The target is an Smr domain-containing protein from a Spirochaetota bacterium.

Target sequence: MIKGNTDNSDEYIIIELSDTIDLHCFHPKDIKGILDEFLDNALTKRYKKVEIIHGKGKSVNKSIVHNYLKQDPRIINFFDKPGNWGTTVVILKNGE

Starting nanobody, numbered sequentially along the chain: QVQLQESGGGLVQPGGSLRLSCTASESIDSFRTMGWYRQISGKERELVARIYRILGVADYSDSVKGRFTITRDNTKNTVYLQMNSLKRGDTAVYYCNARRVVDGEREDIWGQGTQVTVSS

Modelled complex:
């Protein structure tokens, strides 16, 4: 993640958050907070479905993502993307 | 109890600029997000700009992109909204918002609001 200003806090890089997030470049310790922020934005924009890219197999990120989603009341359900086990599809409560 | 103190509102002519400030009573690192909402008379409160702390990005409504800039200063526990090229349609009460997660519960903290009036 790149901030546009590292010597003071006056500006951030303007990035539109979409219905998909790739977690590969984030530190595992930050994943829970990132998910909260990502899902918060998704609900604000009234997305019904989002995708979280975390990596295949038994990656540390996948475990963190799935454990988080099990406990988040904003989620209807989630499942592995068909044909792409490195991505989790999340169904959100609409209009929350 | 966390408090948010807004300042910087006022009367300005179209094309003018204002800078809103929002100072928190505790470290702004404790908040997941901080930002600005506004309520145009007769309408629902709407997002203007919001900083996502961990993602490190700012999000803007389409109506203010390119004209407004949100920034924060951790040393002053303050978030700013620089509003340039103001239009009459920007007239509203502007509210500071901070959100945190405490014991799994999301809390919204709101300022009292500051009036911005764009009029000639």
């Amino acid at each position: 993640m790149i901030k546009g200003n590292t010597d003071n806090s006056d500006e951030y890089i303007i990035i539109e958050l979409s219905d998909t997030i790739d977690l590969h470049c984030f530190h595992p310790k930050d994943i829970k907070g990132i998910l909260d922020e990502f899902l918060d934005n998704a609900l604000t924009k009234r997305y019904k479905k989002v995708e979280i890219i975390h990596g295949k197999g038994k990656s540390v990120n996948k475990s963190i993502v799935h454990n988080y989603l099990k406990q988040d009341p904003r989620i209807i359900n989630f499942f592995d993307k068909p044909g792409n086990w490195g991505t989790t599809v999340v169904i959100l409560k609409n209009g929350e | 109890q966390v408090q948010l103190q807004e300042s910087g509102g006022g009367l300005v002519q179209p094309g003018g600029s204002l800078r809103l400030s929002c100072t928190a009573s505790e470290s702004i690192d404790s908040f997941r997000t901080m930002g600005w909402y506004r309520q145009i008379s007769g309408k629902e409160r709407e997002l203007v700009a919001r900083i996502y702390r961990i993602l490190g990005v700012a999000d803007y409504s389409d109506s203010v992109k390119g004209r407004f800039t949100i920034t924060r200063d951790n040393t002053k526990n303050t978030v700013y909204l620089q509003m340039n090229s103001l239009k009459r349609g920007d007239t509203a009460v502007y509210y500071c918002n901070a959100r945190r997660v405490v014991d799994g519960e999301r809390e919204d903290i709101w300022g009292q609001g500051t009036q911005v009036t764009v009029s000639s």

All structures and effects described here are computed predictions, plausible but not checked by experiment.

The first step is G104A, in the binder's CDR3, where the glycine has no lasting contact with the target. Binding is predicted to stay about the same. The alanine finds no partner either, and the loss of a hydrogen bond from binder Y52 to target N41 has little apparent cost. The starting design remains the running best.

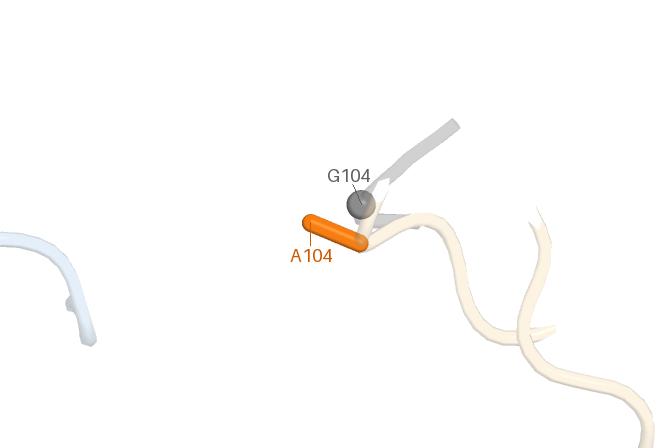
G104A, with no target residue near enough to draw; close-ups show the old side chain in gray, the new one in orange and target residues in blue. Here and below, any dashes link polar atoms that lie close in one sampled model; some don't hold up in repeat predictions, and the text doesn't count them.

Next, R50V, L55Y and V101I come together. In CDR2, R50 forms a salt bridge with target D40 and a hydrogen bond to T44, while L55 rests against target F26, I34 and E37. V101, in CDR3, only grazes target D36. The combination is predicted to impair binding severely, and the model cannot place the variant reliably. Tyrosine may be too bulky for the leucine's site, but this step cannot single out a cause.

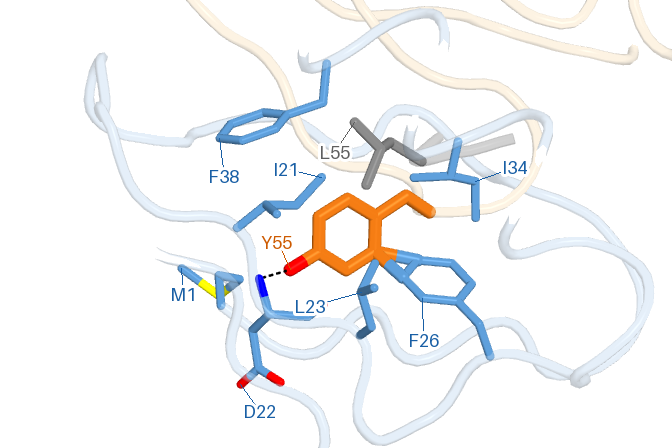
L55Y, with target residues including L23, F26, I34 and F38.

Y52F removes the hydroxyl from a CDR2 tyrosine that lies against target L17, E37 and N41 and hydrogen-bonds to N41. Predicted binding is essentially unchanged, and the tyrosine stays. Phenylalanine keeps the same neighbors without the hydrogen bond, suggesting that the ring matters more than its hydroxyl.

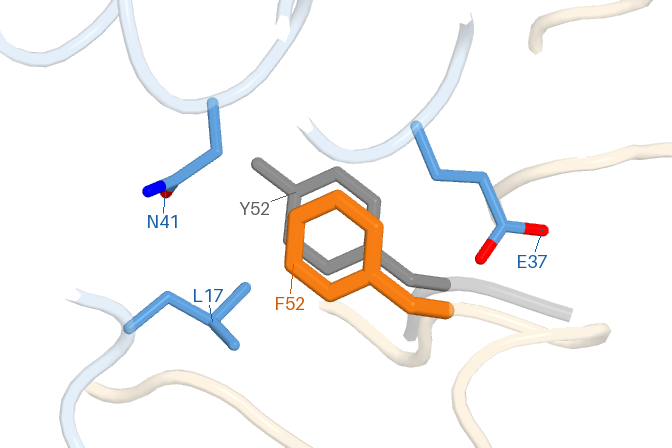
Y52F, with target L17, E37 and N41.

R50L replaces the arginine that bonds to target D40 and T44. This is predicted to make little difference to binding and is not kept. Leucine makes no consistent contact, so the arginine's bonds appear dispensable here, perhaps because water competes well for such polar partners.

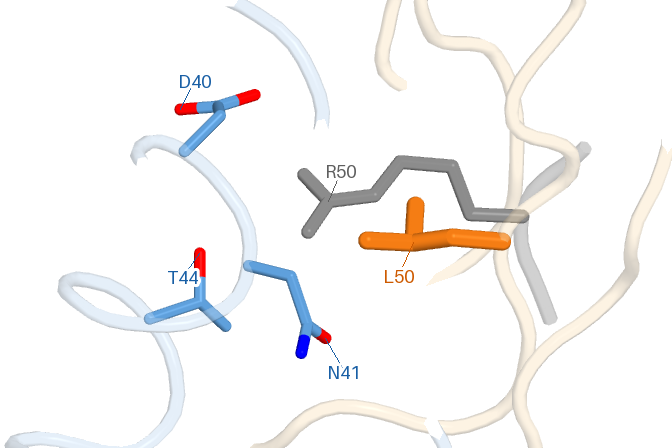
R50L, with target D40, N41 and T44.

I54S changes a CDR2 isoleucine that sits against target D30, G33, I34 and E37, with its backbone hydrogen-bonded to E37. The replacement is predicted to diminish binding greatly, leaving no dependable docking arrangement. A small polar serine probably cannot cover this stretch of target helix as a larger side chain does.

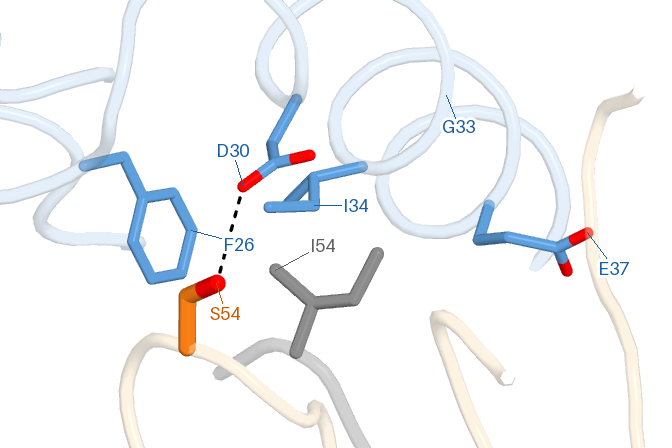
I54S, with target F26, D30, G33, I34 and E37.

V57Y enlarges a CDR2 valine whose only contact is target L17. It is predicted to improve binding, and the variant becomes the running best. The binder shifts, and the tyrosine lies along target I15, E16, L17 and N41 while hydrogen-bonding to K45. Binder Y52 also trades its hydrogen bond to target N41 for one to D40. The longer reach of the ring likely helps, though the new pose may contribute too.

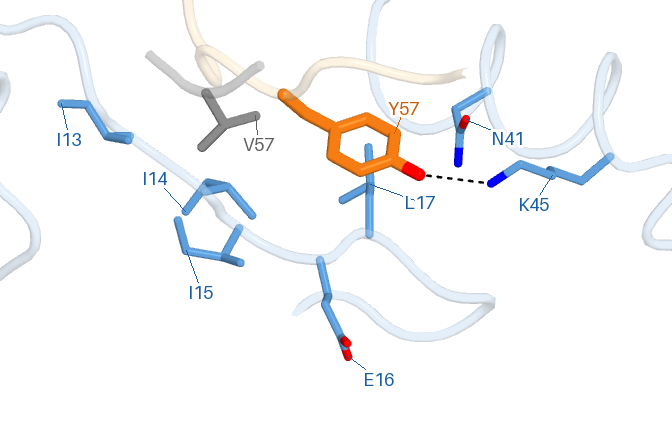
V57Y, with target residues including I15, E16, L17, N41 and K45.

L55N alters a leucine that now nestles among target I14, L17, F26 and I34, with backbone hydrogen bonds to I14 and E37. The model predicts that this sharply impairs binding, and it finds no convincing pose. Asparagine is close to leucine in size, so the likely problem is a polar amide among nonpolar neighbors.

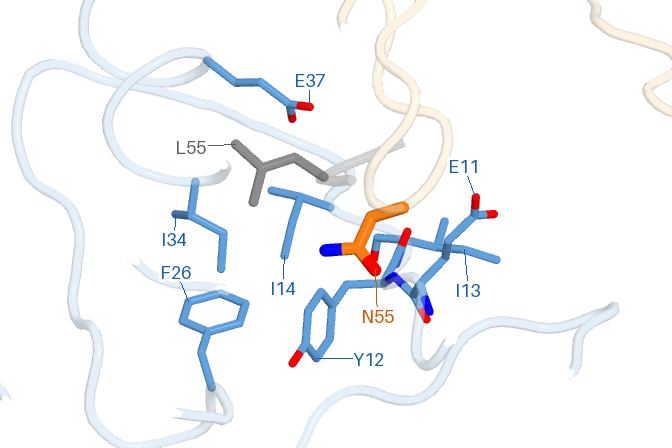
L55N, laid onto the earlier design's pose, with target residues including I14, F26, I34 and E37.

The next step combines R32N, I54F and Y57T. R32, in CDR1, only brushes target K32, G33, D36 and E37. I54 contacts target Y12, G33, I34 and E37, and Y57 lies along target I15 to L17 and N41 and bonds to K45. No appreciable change in binding is predicted, so the running best stands. N32 meets target G33 and hydrogen-bonds to E37, F54 covers target D30, I34 and E37, and T57 hardly reaches target N41. Gains at the first two positions may offset the contacts lost at the third.

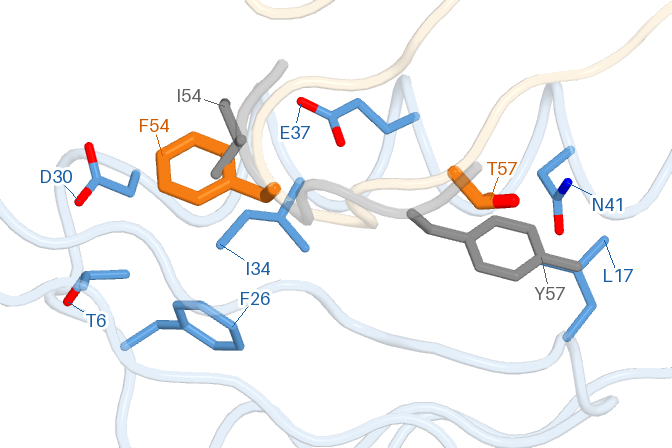
I54F and Y57T, with target residues including D30, I34, E37 and N41.

Y52H replaces the ring that now rests on target E37, D40 and N41, with hydrogen bonds to D40 and the backbone of N41. Binding is predicted to be greatly diminished, and the variant has no trustworthy placement. Since phenylalanine was tolerated earlier, histidine's smaller, more polar ring is a likelier cause than the missing hydroxyl.

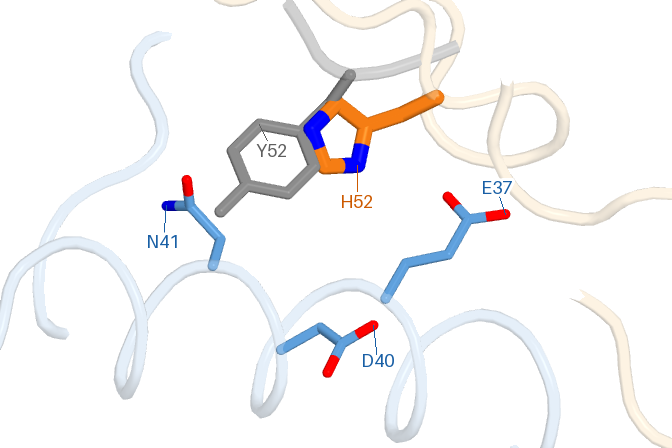
Y52H, with target E37, D40 and N41.

L55Y now comes on its own, at the leucine surrounded by target I14, L17, F26 and I34. It is predicted to impair binding heavily, with no reliable pose emerging. Tyrosine offers ample nonpolar surface, so the site seems to constrain shape as well as polarity. This replacement might also account for the earlier result with R50V and V101I.

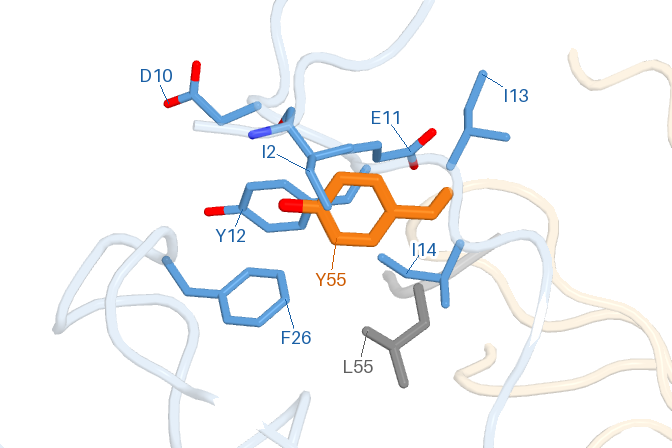
L55Y, laid onto the earlier design's pose, with target residues including Y12, I13, I14 and F26.

R32Y replaces the arginine that skims target K32, G33, D36 and E37. The change is predicted to boost binding and joins Y57 in the running best. The tyrosine lies across target D36, E37 and D40 and hydrogen-bonds to D40, while binder R50 gives up its salt bridge to that residue. Although this patch is acidic, a rigid ring with a hydrogen-bond donor seems to suit it better than a flexible, loosely engaged positive charge.

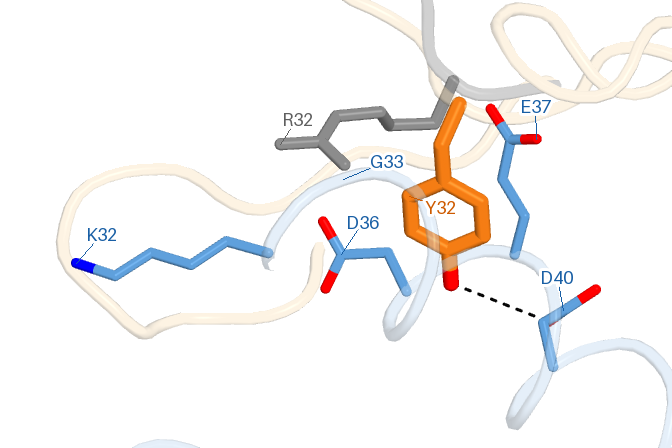
R32Y, with target K32, G33, D36, E37 and D40.

Y52L, L55F and V101G are then made together. Y52 contacts target L17, E37, D40 and N41, L55 contacts target L17, F26, I34 and E37, and V101 just reaches target D36. This set is predicted to diminish binding drastically, and the model settles on no credible complex. Losing the ring at binder position 52 and adding one at 55 are both plausible causes, and glycine may loosen CDR3.

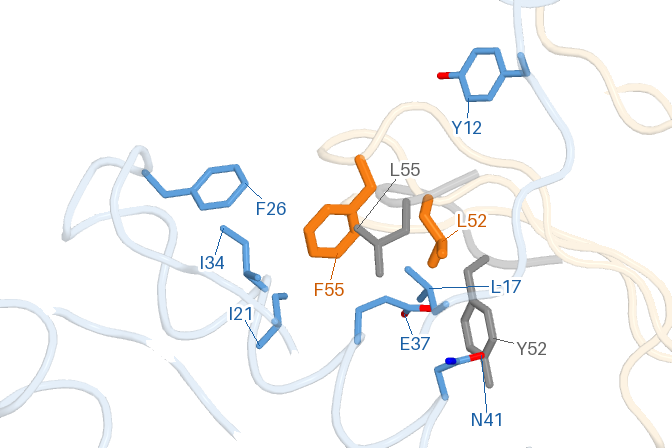
L55F and Y52L, with target residues including L17, F26, I34, E37 and N41.

I54Y puts a ring in place of the isoleucine touching target G33, I34 and E37. In this background it is predicted to impair binding greatly. The tyrosine keeps those contacts and adds a hydrogen bond to target D30, but the binder moves: its Y32 slides from target D40 toward G33 and D36, and its R50 loses target N41 and T44. The shift may suit the rest of the interface poorly, although the contacts alone do not explain so large a loss.

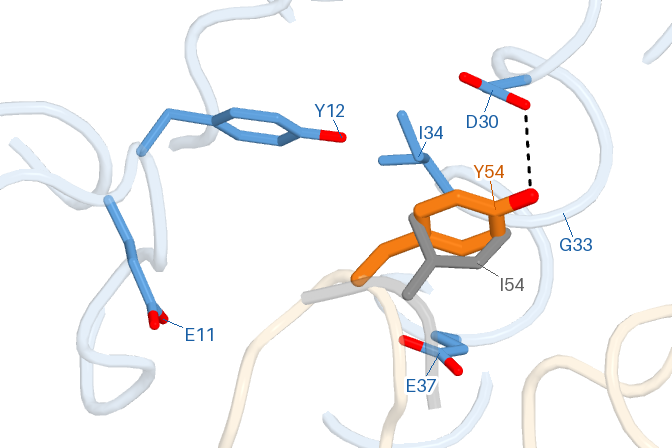
I54Y, with target residues including D30, G33, I34 and E37.

V101L lengthens the CDR3 valine that lightly touches target D36. This too is predicted to diminish binding steeply, so the running best still differs from the start only by Y32 and Y57. The leucine reaches target K32, and the pose shifts, with binder Y32 again leaving target D40 for G33 and D36. The local contact looks harmless, so the repositioning may be responsible.

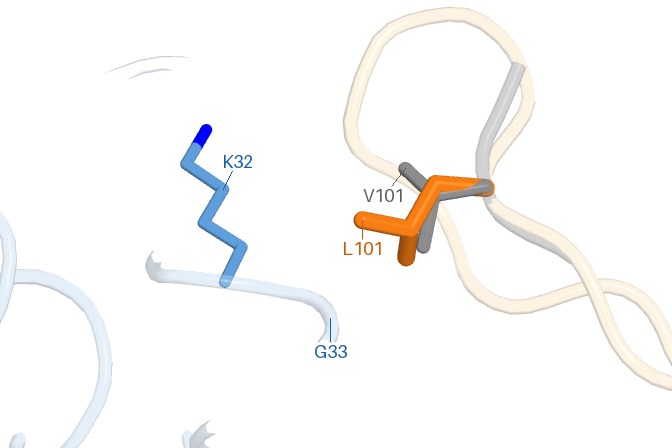
V101L, with the old binder laid onto the new pose and target K32 and G33 drawn.

The following step joins I54Y, Y57T and V101L. Beforehand, I54 touches target G33, I34 and E37, Y57 lines target I15 to L17 and bonds to K45, and V101 grazes target D36. Together the replacements are predicted to improve binding, and all are carried into the running best. Y54 hydrogen-bonds to target D30, L101 leans on target K32, and T57 makes no lasting contact. In the shifted pose, binder Y32 bonds to target D36 and binder T33 to target E37.

I54Y and V101L were each unfavorable alone, so their value depends on context. Perhaps the smaller residue at position 57 lets the binder settle into the pose they favor. That pair is never tried without Y57T, however, so the gain belongs to the whole set.

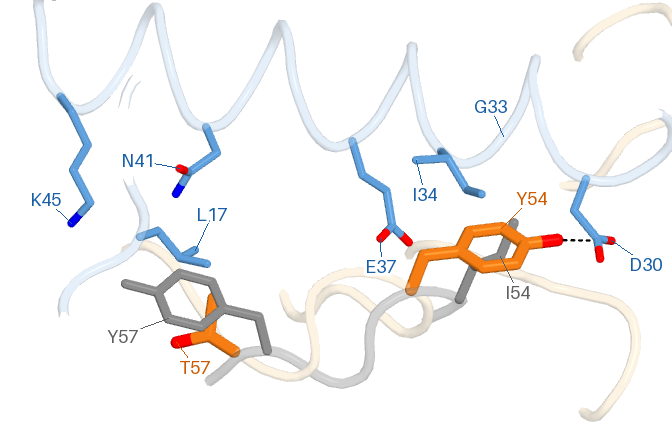
I54Y and Y57T, with target residues including L17, D30, I34, E37 and K45.

Y32N shrinks the tyrosine that now covers target G33, D36 and E37 and bonds to D36. The replacement is predicted to impair binding markedly. Asparagine only brushes target G33 and E37, the pose moves, and binder T33, R50 and G104 lose bonds to the target. Asparagine was tolerated in an earlier combination, so the present pose probably relies more on the ring's reach.

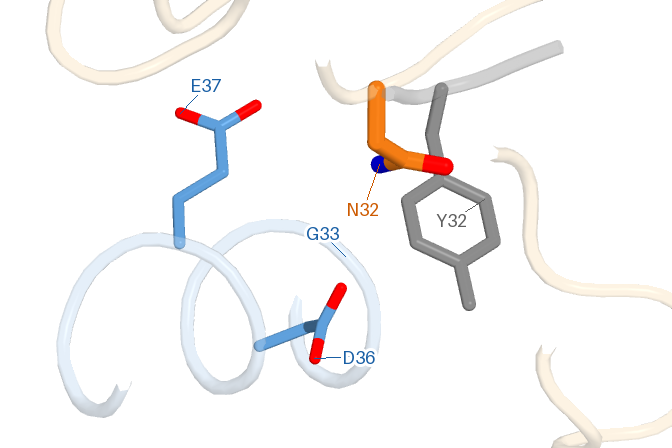
Y32N, with target G33, D36 and E37.

Y32H, R99N and L101Q follow as a group. Y32 bonds to target D36, R99 in CDR3 forms salt bridges with target D36 and D40 while lying near the like-charged R74, and L101 touches target K32. They are predicted to diminish binding substantially. In a shifted pose, H32 keeps the bond to target D36 and Q101 gains one to target Y68, but N99 scarcely reaches either aspartate. The lost salt bridges are a plausible cause, though R99N is never tested alone.

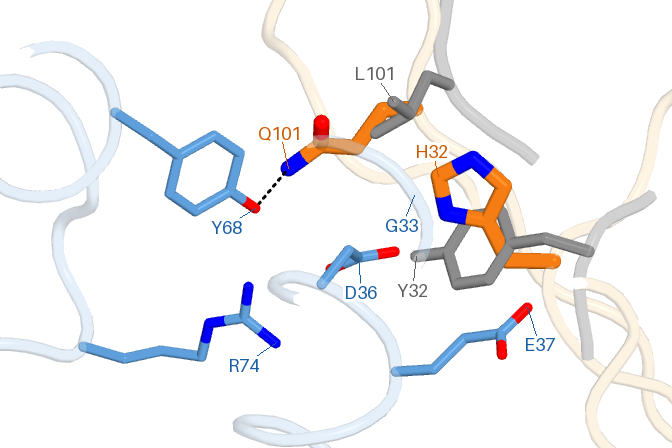
Y32H and L101Q, with the old binder laid onto the new pose and target G33, D36, E37, Y68 and R74 drawn.

Another step combines Y52N, L55H and R106V. Y52 rests on target E37, D40 and N41, L55 now touches target E37 and N41, and R106 in CDR3 pairs with target D36, close to R74. Binding is predicted to be severely impaired, and the variant cannot be docked with confidence. Polar residues at binder positions 52 and 55 echo earlier losses, but removing the salt bridge could also matter.

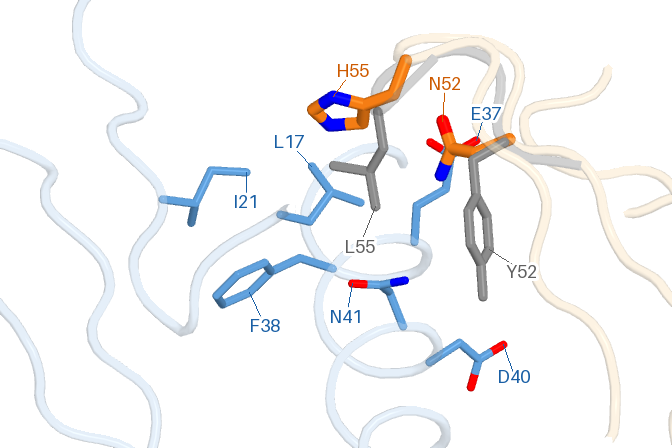
L55H and Y52N, laid onto the earlier design's pose, with target residues including E37, F38, D40 and N41.

Y52R offers a positive charge in place of the ring that contacts target E37, D40 and N41 and bonds to the N41 backbone. It is predicted to diminish binding by a wide margin. Arginine touches only target E37 and forms no salt bridge, and as the pose shifts, binder L55 and D59 lose their contacts with target N41. Charge appears to be no substitute for a broad, flat ring here.

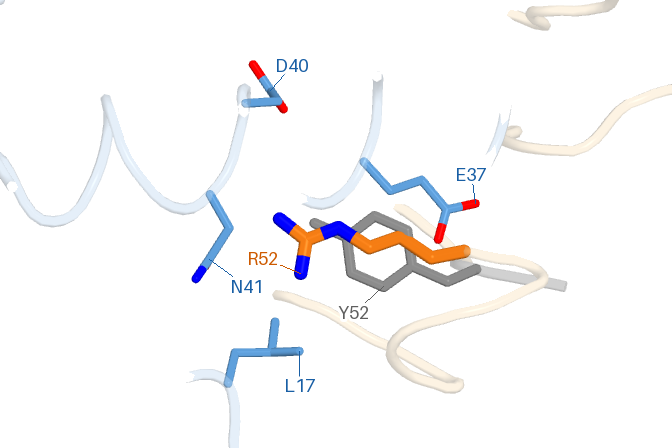
Y52R, with the old binder laid onto the new pose and target L17, E37, D40 and N41 drawn.

The best design overall carries R32Y, I54Y, V57T and V101L. It is predicted to improve binding greatly over the start, and its interface is modelled with confidence.

Final sequence: QVQLQESGGGLVQPGGSLRLSCTASESIDSFYTMGWYRQISGKERELVARIYRYLGTADYSDSVKGRFTITRDNTKNTVYLQMNSLKRGDTAVYYCNARRLVDGEREDIWGQGTQVTVSS

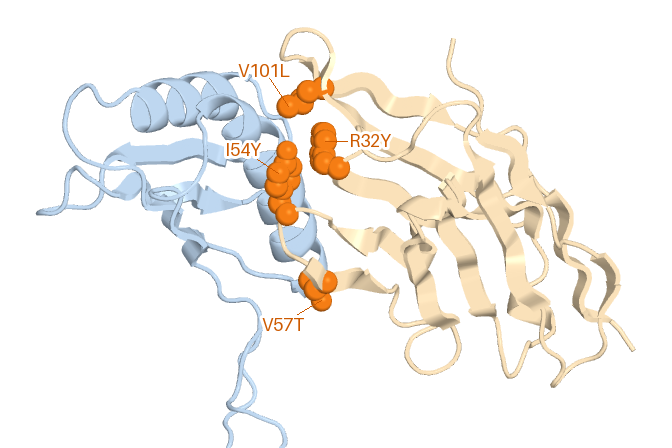
The final complex, with the target in pale blue, the binder in pale orange and the side chains that differ from the start as orange spheres.

The predictions favor a binder that covers the target's acidic helical face from D30 to N41, centered on E37, which takes hydrogen bonds from binder T33 and the backbone of binder residues 53 to 55. They favor tyrosine at binder position 32, a tyrosine or phenylalanine ring at 52, and leucine at 55, where both the polar asparagine and the bulkier tyrosine fare badly. Position 54 appears to need a large side chain over target I34. Tyrosine there is favored in company with T57 and L101, whereas Y57 suits the earlier design with I54 and V101.

Binder R99 and R106 pair with the target's aspartates and seem worth keeping, though neither is tested alone, while R50 is dispensable in the starting design. The predictions argue against serine at 54, histidine or arginine at 52, and asparagine at 32 in the final pose. They also caution against adding positive charge simply because the surface is acidic, and against judging a replacement that shifts the pose apart from the residues around it.